# Redesigning a minibinder against MraZ

The target was the transcriptional regulator MraZ from Candidatus Marinimicrobia: MGRIPTNEQGLMDFISFTGEYNYSIDAKGRVNMPAPLRKALPDSSEATVVLTRGQMENIVVYSLDEWKKIQEGLNKLSTINPLHRNFIRSLTRYASICKFDSQGRIAIPPNLLEYAKIKKDVAIIGLNTEIEIWDPELLRFHEQIDFRLDQADFENLANELRRP

The starting design was a 66-residue minibinder: GETAEEYWERLFEANEKTFEKRKKVLLEFGEEYKDSERGKRIFESAYRSLLNSRYFFKAILKAFKQ

The predicted pose of the binder on its target:
């Protein structure tokens, strides 16, 4: 039987963020993290995530475990090459370690809100091992572009978003 | 394993396989958005993101081939 494990511990060992959730940020830049996404985080995260710039002028949210894997990928670059150094800097300097508050909210750093051009409404997307936070109209625009691509082009676009 | 150059070459090739088609679709679809300031900003964001992904991979690979 090809079932995914159904106990709560099996789900916690198998990180899979799914779903689309539409919320608003408050005056302090905080947003609720949907309960299904919070519950999918490993217990070892201790209510902590890493927020950084995404590739599509969105915000990406990683568990601490996934952030480590990204850092390992960056270690493949040469730090003595100025272009590699600038690339590493651009990914790491905008990353922020954020904790959920007692109400399940995170405070999104203002520089990430500015980068993503988020004023009030946000779309929060579970995407397997990462979470994305978007301006909803920008997300819709990208979805319409994806719809116009054939399956092979869509697969290549999806691969661009995947990490090694 | 894979060297850093091999890793970035693989990412660049994946991005290049669809780049021109994505650019064409974006430019054509973006015409529907040009009639408002909000739509123009959304289009510009998406276009900038497409160009930046290609530019950055090209710059990295150029450094390896010097």
């Amino acid at each position: 039987m090809g079932r995914i494990p159904t106990n709560e511990q099996g789900l916690m060992d198998f990180i899979s963020f799914t779903g689309e959730y539409n919320y608003s940020i408050d005056a302090k830049g905080r947003v609720n993290m949907p309960a299904p996404l919070r519950k999918a985080l490993p217990d070892s995260s201790e209510a902590t995530v890493v927020l950084t710039r995404g590739q599509m002028e969105n915000i990406v949210v990683y568990s601490l475990d996934e952030w480590k894997k990204i850092q390992e990928g960056l270690n493949k670059l040469s730090t003595i090459n100025p272009l590699h150094r600038n690339f590493i800097r651009s990914l790491t300097r905008y990353a922020s370690i954020c904790k959920f508050d007692s109400q399940g909210r995170i405070a999104i750093p203002p520089n990430l809100l500015e980068y993503a051009k988020i004023k009030k409404d946000v779309a929060i997307i579970g995407l397997n091992t990462e979470i994305e936070i978007w301006d909803p109209e920008l997300l819709r625009f990208h979805e319409q572009i994806d719809f116009r691509l054939d399956q092979a082009d869509f697969e290549n676009l999806a691969n661009e978003l995947r990490r090694p | 394993g894979e060297t850093a150059e091999e890793y970035w070459e693989r990412l660049f090739e994946a991005n290049e396989k669809t780049f021109e088609k994505r650019k064409k679709v974006l430019l054509e679809f973006g015409e529907e958005y040009k009639d408002s300031e909000r739509g123009k900003r959304i289009f510009e964001s998406a276009y900038r993101s497409l160009l930046n992904s290609r530019y950055f991979f090209k710059a990295i690979l150029k450094a390896f081939k010097q």

The binder laid two helices against the target. The first met a helical stretch bearing the target's Phe141, Ile145, Arg148 and Leu149. The second ran past the target's Asp135, Glu137 and Glu57 toward Leu83 and Phe87.

All structures and binding outcomes here were computed, not measured. Each step changed the working design, the best binder so far, and was compared with it.

## Step 1: Glu2Ser/Ala4Trp/Ala46Thr

The Glu2Ser/Ala4Trp/Ala46Thr variant was predicted to bind far more weakly than the starting design. Binder Glu2 had no steady contact, while Ala4 lay against the target's Lys76 and Ala46 against its Phe141. Larger side chains may have crowded those spots, but the variant could not be placed reliably, leaving the cause open.

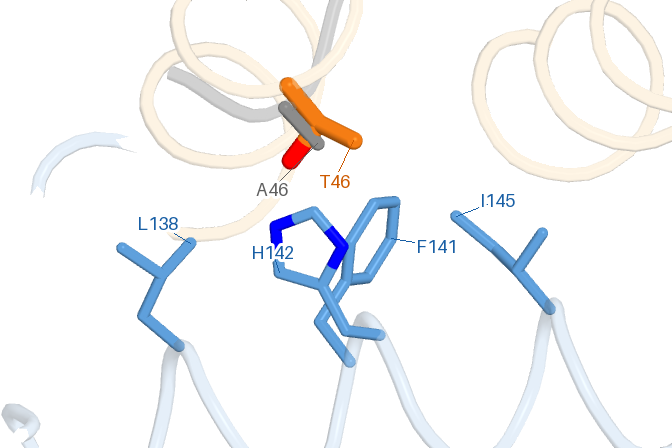
Ala46Thr near the target's Leu138, Phe141, His142 and Ile145, with the old side chain gray, the new one orange and target residues blue. Here and below, any dashes link polar atoms that lie close in one sampled model; the discussion ignores those that don't recur across predictions.

## Step 2: Arg41Glu

The binder bearing Arg41Glu outperformed the working design in the prediction and replaced it. On the second helix, Arg41 had made no steady contact, whereas Glu41 grazed the target's Lys119. Removing a positive charge near that lysine plausibly helped, although binder Arg38 now sat close to it too.

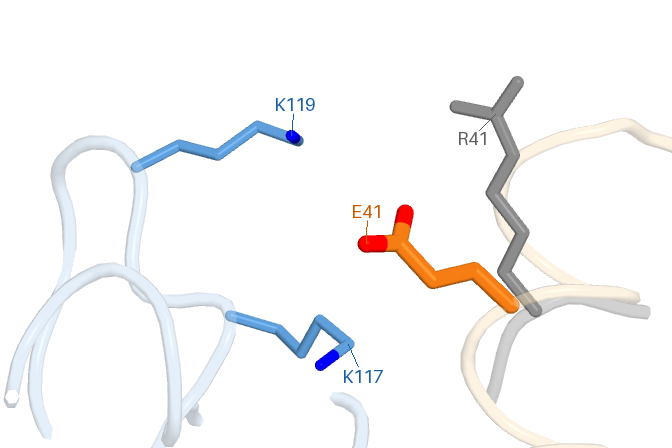
Arg41Glu beside the target's Lys117 and Lys119.

## Step 3: Phe56Ile

With Phe56Ile introduced, predicted affinity fell, so the phenylalanine stayed. Its ring had rested against the target's Gln55 and Phe87, and isoleucine kept only Phe87. The shorter, branched side chain apparently could not span both.

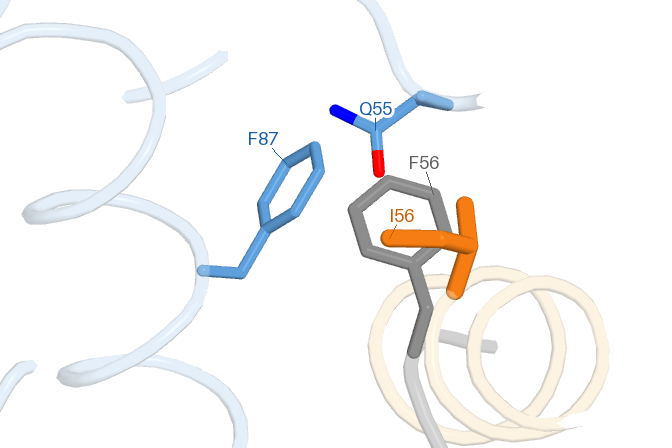
Phe56Ile with the target's Gln55 and Phe87.

## Step 4: Ile42Met/Ala46Met/Ser49Gly/Phe56Met

Ile42Met/Ala46Met/Ser49Gly/Phe56Met was likely detrimental to binding and was dropped. The binder shifted on the target. Met42 kept its neighbors, and Met46 reached beyond the target's Phe141 to Met56, His142 and Ile145. Gly49 lost light contact with the target's Met56 and Glu57, while the binder's new Met56 traded Gln55 for His84. Extra contacts evidently did not guarantee a better fit.

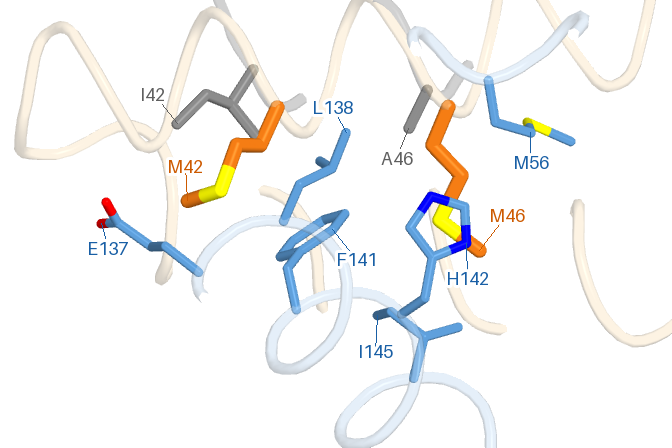
Ile42Met and Ala46Met near the target's Met56, Leu138, Phe141 and Ile145, with the old binder laid onto the new pose.

## Step 5: Arg38His/Phe56Arg/Ala63Pro

Modelled binding of Arg38His/Phe56Arg/Ala63Pro was far weaker, with no dependable placement on the target. Binder Arg38 had formed salt bridges with the target's Asp135 and Glu137, which a shorter, mostly neutral histidine would struggle to keep. Arg56 put a charge where a ring had packed, and proline could have disrupted the second helix.

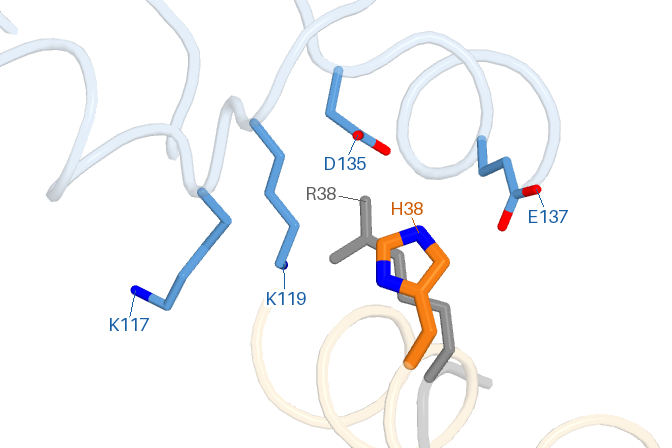
Arg38His with the target's Lys119, Asp135 and Glu137.

## Step 6: Arg22Met/Phe29Trp/Ile60Glu

The binder bearing Arg22Met/Phe29Trp/Ile60Glu fell far short in the prediction and found no convincing pose. Arg22 had leaned on the target's Leu149, Phe29 on its Phe141, Gln144, Ile145 and Arg148, and Ile60 on its Phe87. Tryptophan may have been too bulky, or glutamate too polar for an aromatic neighbor.

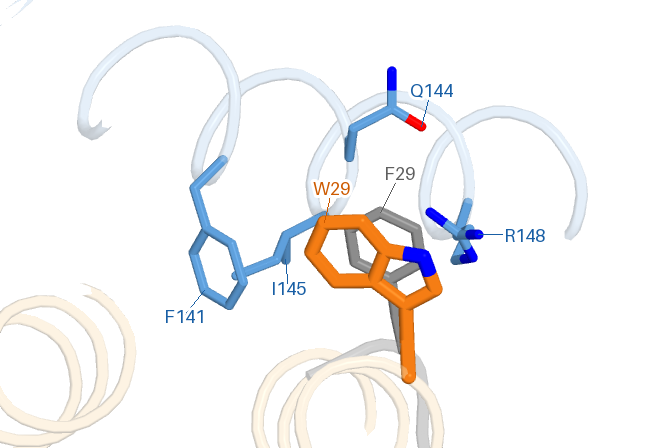
Phe29Trp among the target's Phe141, Gln144, Ile145 and Arg148.

## Step 7: Phe29Tyr/Glu41Arg/Arg48Tyr/Ala59Ser

With Phe29Tyr/Glu41Arg/Arg48Tyr/Ala59Ser introduced, computed affinity dropped sharply and the pose became uncertain. The set undid step 2 and removed the arginine that paired with the target's Glu57. It also added hydroxyls to the ring at binder position 29 and beside the target's Leu83. The charge changes were plausible causes, but these were not tested apart from the rest.

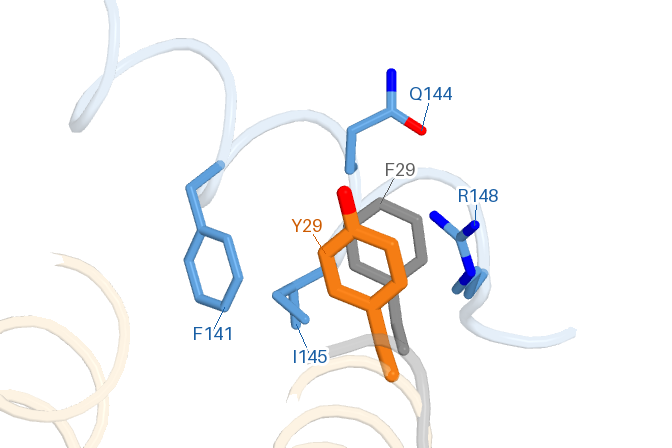
Phe29Tyr with the target's Phe141, Gln144, Ile145 and Arg148.

## Step 8: Lys21Glu/Glu28Lys/Phe56Leu

Lys21Glu/Glu28Lys/Phe56Leu was expected to harm binding greatly and was discarded. Binder Lys21 had lain against the target's Leu149 and formed a salt bridge with Asp153; glutamate lost both and faced Asp153 with a like charge. Lys28 gave up a faint contact with the target's Arg148, and Leu56, like isoleucine earlier, kept Phe87 but lost Gln55.

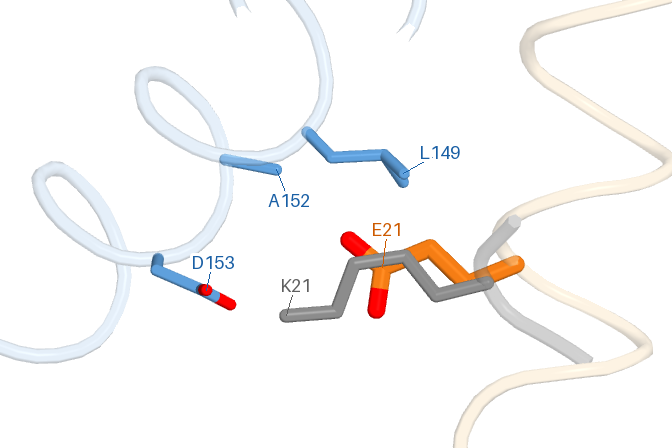
Lys21Glu near the target's Leu149, Ala152 and Asp153.

## Step 9: Val25Ile/Glu41Leu/Ala63Ser

Predicted binding of Val25Ile/Glu41Leu/Ala63Ser was on par with the working design, which was retained. Ile25 met the same target residues as valine (Ile145, Arg148 and Leu149), and Ser63 only brushed the target's Asn81 and His84. Leu41 lost touch with the target's Lys119, while binder Arg38 gained a hydrogen bond to the backbone of Lys117. The tie suggested that avoiding arginine at 41 might matter more than having glutamate.

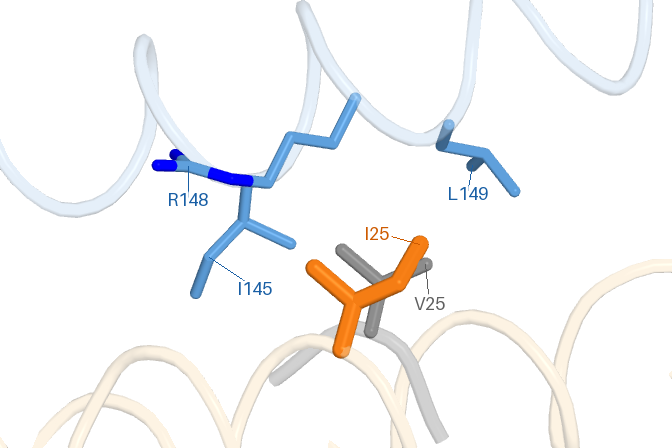
Val25Ile against the target's Ile145, Arg148 and Leu149.

## Step 10: Tyr33Leu/Ile42Leu/Ile60Met/Lys62Ile

The binder bearing Tyr33Leu/Ile42Leu/Ile60Met/Lys62Ile came out ahead in the prediction and became the working design. Leu33 still met the target's Phe141, Leu42 its Glu137, Leu138 and Phe141, and Met60 its Phe87. Ile62 lightly touched the target's Leu77 and His84, where lysine had grazed Leu83. Binder Arg38 also no longer sat close to the target's Lys119. A better hydrophobic fit was plausible, though no single substitution could be credited.

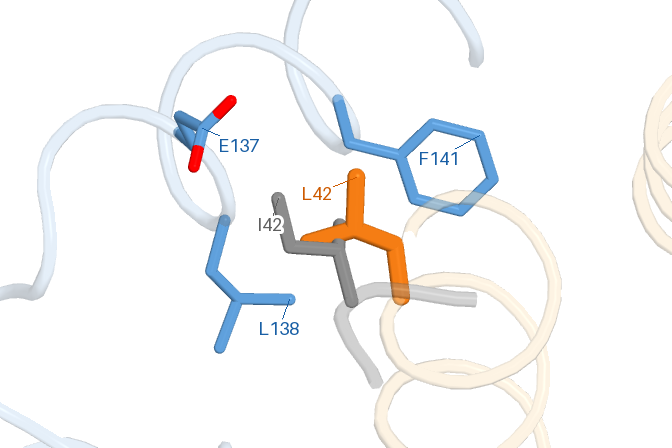
Ile42Leu with the target's Glu137, Leu138 and Phe141.

## Step 11: Leu42Asn/Ser49Asp/Phe56Ser

With Leu42Asn/Ser49Asp/Phe56Ser introduced, modelled affinity plunged and no reliable complex emerged. Polar side chains replaced the hydrophobic ones facing the target's Phe141 and Phe87, probably weakening both patches. Asp49 also placed a negative charge where serine had skimmed the target's Glu57.

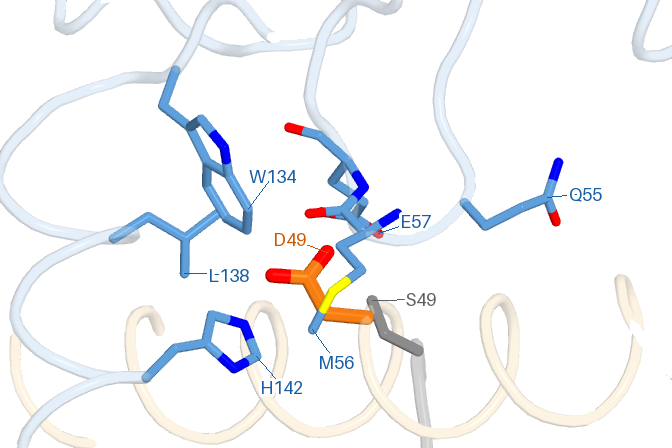
Ser49Asp near the target's Gln55, Met56 and Glu57, with the variant laid onto the earlier design's pose.

## Step 12: Glu32Asn/Leu42Ile/Arg48Gln/Phe56Leu

Glu32Asn/Leu42Ile/Arg48Gln/Phe56Leu was likely very damaging to binding, and its pose was unresolved. It removed the charges that paired binder Glu32 with the target's Arg148 and binder Arg48 with the target's Glu57. Isoleucine at 42 had served in earlier designs, so those losses and the missing ring at 56 seemed likelier causes.

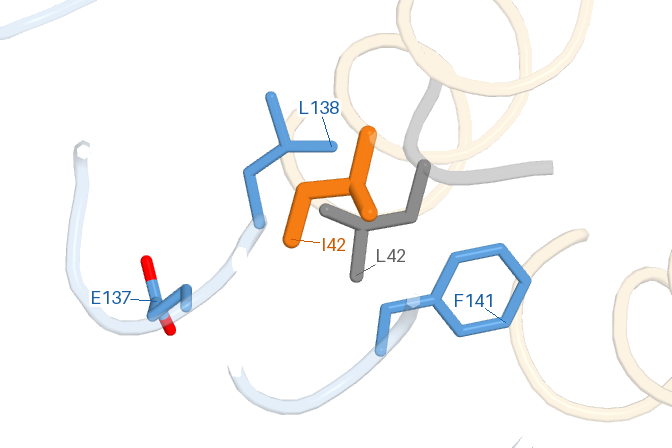
Leu42Ile beside the target's Glu137, Leu138 and Phe141.

## Step 13: Arg22Gln/Arg38Asp/Ala46Glu/Tyr55Asn

The Arg22Gln/Arg38Asp/Ala46Glu/Tyr55Asn variant was predicted to bind far more weakly and lacked a trustworthy pose. Asp38 would face the target's acidic Asp135 and Glu137, while Glu46 would press a charge against its Phe141. Either could have been costly. The other substitutions altered a contact with the target's Leu149 and a marginal one with Leu83.

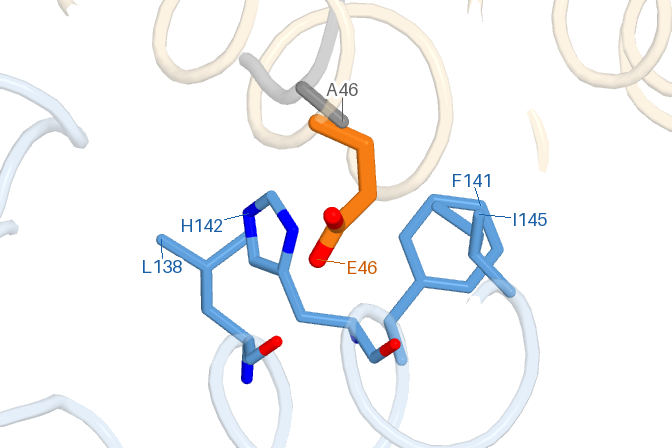
Ala46Glu near the target's Leu138, Phe141, His142 and Ile145, with the variant laid onto the earlier design's pose.

## Step 14: Val25Ser/Phe43Tyr/Ser49Glu

The binder bearing Val25Ser/Phe43Tyr/Ser49Glu did far worse in the prediction and could not be docked with confidence. Serine offered less nonpolar surface where Val25 had met the target's Arg148 and Leu149, and Glu49 risked repelling its Glu57. Binder Phe43 had only skimmed the target's Phe141, so its part was unclear.

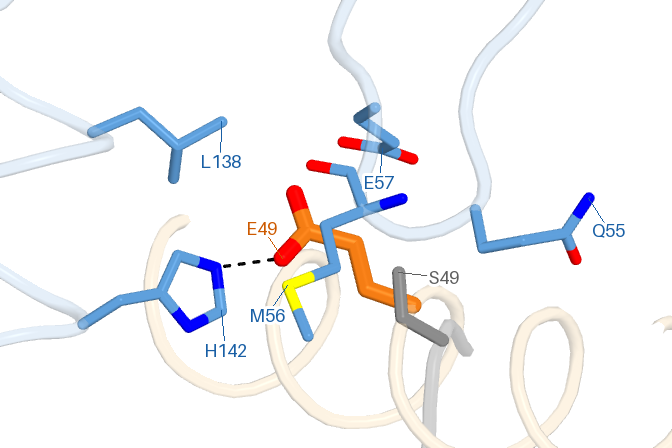
Ser49Glu near the target's Gln55, Met56 and Glu57.

## Step 15: Phe29Tyr/Ser49Tyr/Met60Phe/Ala63Arg

With Phe29Tyr/Ser49Tyr/Met60Phe/Ala63Arg introduced, expected affinity fell steeply. Tyr29 kept the phenylalanine's contacts, and Tyr49 settled against the target's Gln55 and Met56. However, Phe60 lost the target's Phe87 and Arg63 lost its Leu77, suggesting that the end of the second helix no longer sat properly.

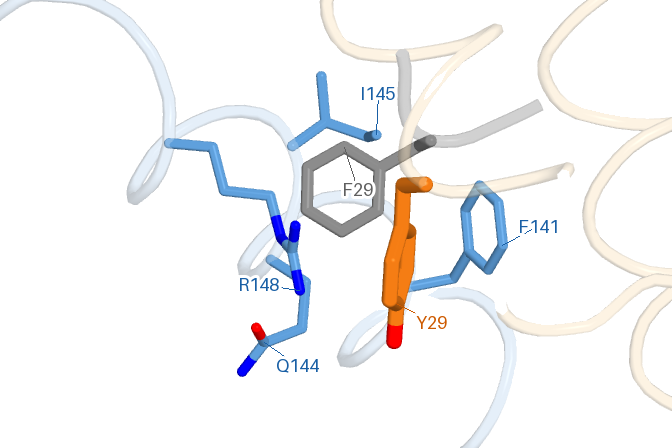
Phe29Tyr against the target's Phe141, Gln144, Ile145 and Arg148.

## Step 16: Lys17Arg/Phe29Tyr/Ala59Gly

Lys17Arg/Phe29Tyr/Ala59Gly was likely beneficial for binding and was kept. Position 17 made no steady contact before or after, Tyr29 retained the same target neighbors, and Gly59 gave up alanine's contact with the target's Phe87. Binder Phe43 now packed against the target's Phe141, but the contacts did not clearly explain the gain. Tyr29 was at least tolerated, suggesting that its companions caused the losses in steps 7 and 15.

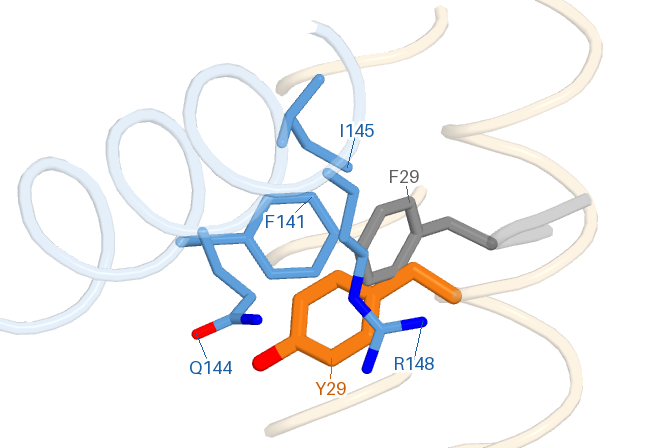
Phe29Tyr amid the target's Phe141, Gln144, Ile145 and Arg148.

## The final design

The best design combined steps 2, 10 and 16, and was predicted to bind far better than the start, with a confidently modelled interface: GETAEEYWERLFEANERTFEKRKKVLLEYGEELKDSERGKELFESAYRSLLNSRYFFKGMLIAFKQ

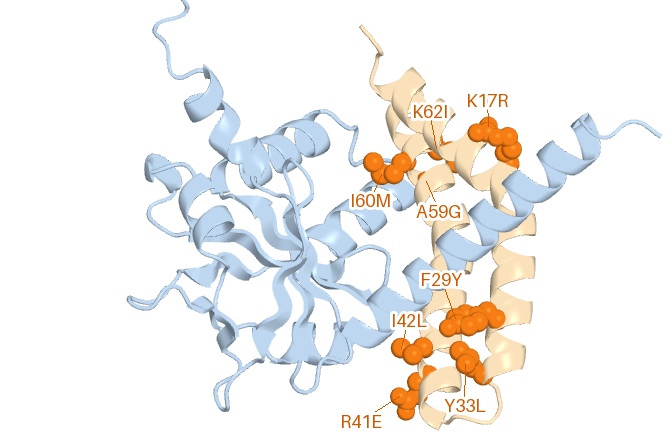
The final complex, with the target pale blue, the binder pale orange and side chains that differ from the start shown as orange spheres.

## What this target wants

The predictions favored a hydrophobic cover for the target's Phe141, Ile145 and Leu149, built from binder Val25, Leu26, Tyr29, Leu33, Leu42, Phe43 and a small Ala46. At a second patch, they favored Phe56 spanning the target's Gln55 and Phe87, with Met60 on Phe87, Ile62 on Leu83 and Ala63 on Leu77. Every variant that replaced Phe56 fared worse, though only isoleucine was tested alone.

Around these patches, the favored designs kept complementary charges: binder Lys21 for the target's Asp153, Glu32 for Arg148, Arg38 for Asp135 and Glu137, and Arg48 for Glu57, which also took a hydrogen bond from binder Ser45.

The predictions disfavored arginine at binder position 41, near the target's Lys119. Less certainly, since these changes came in groups, they also argued against breaking the salt bridges, putting polar or charged side chains at 25, 42 or 60, enlarging Ala46, and replacing Ser49, particularly with an acid beside the target's Glu57.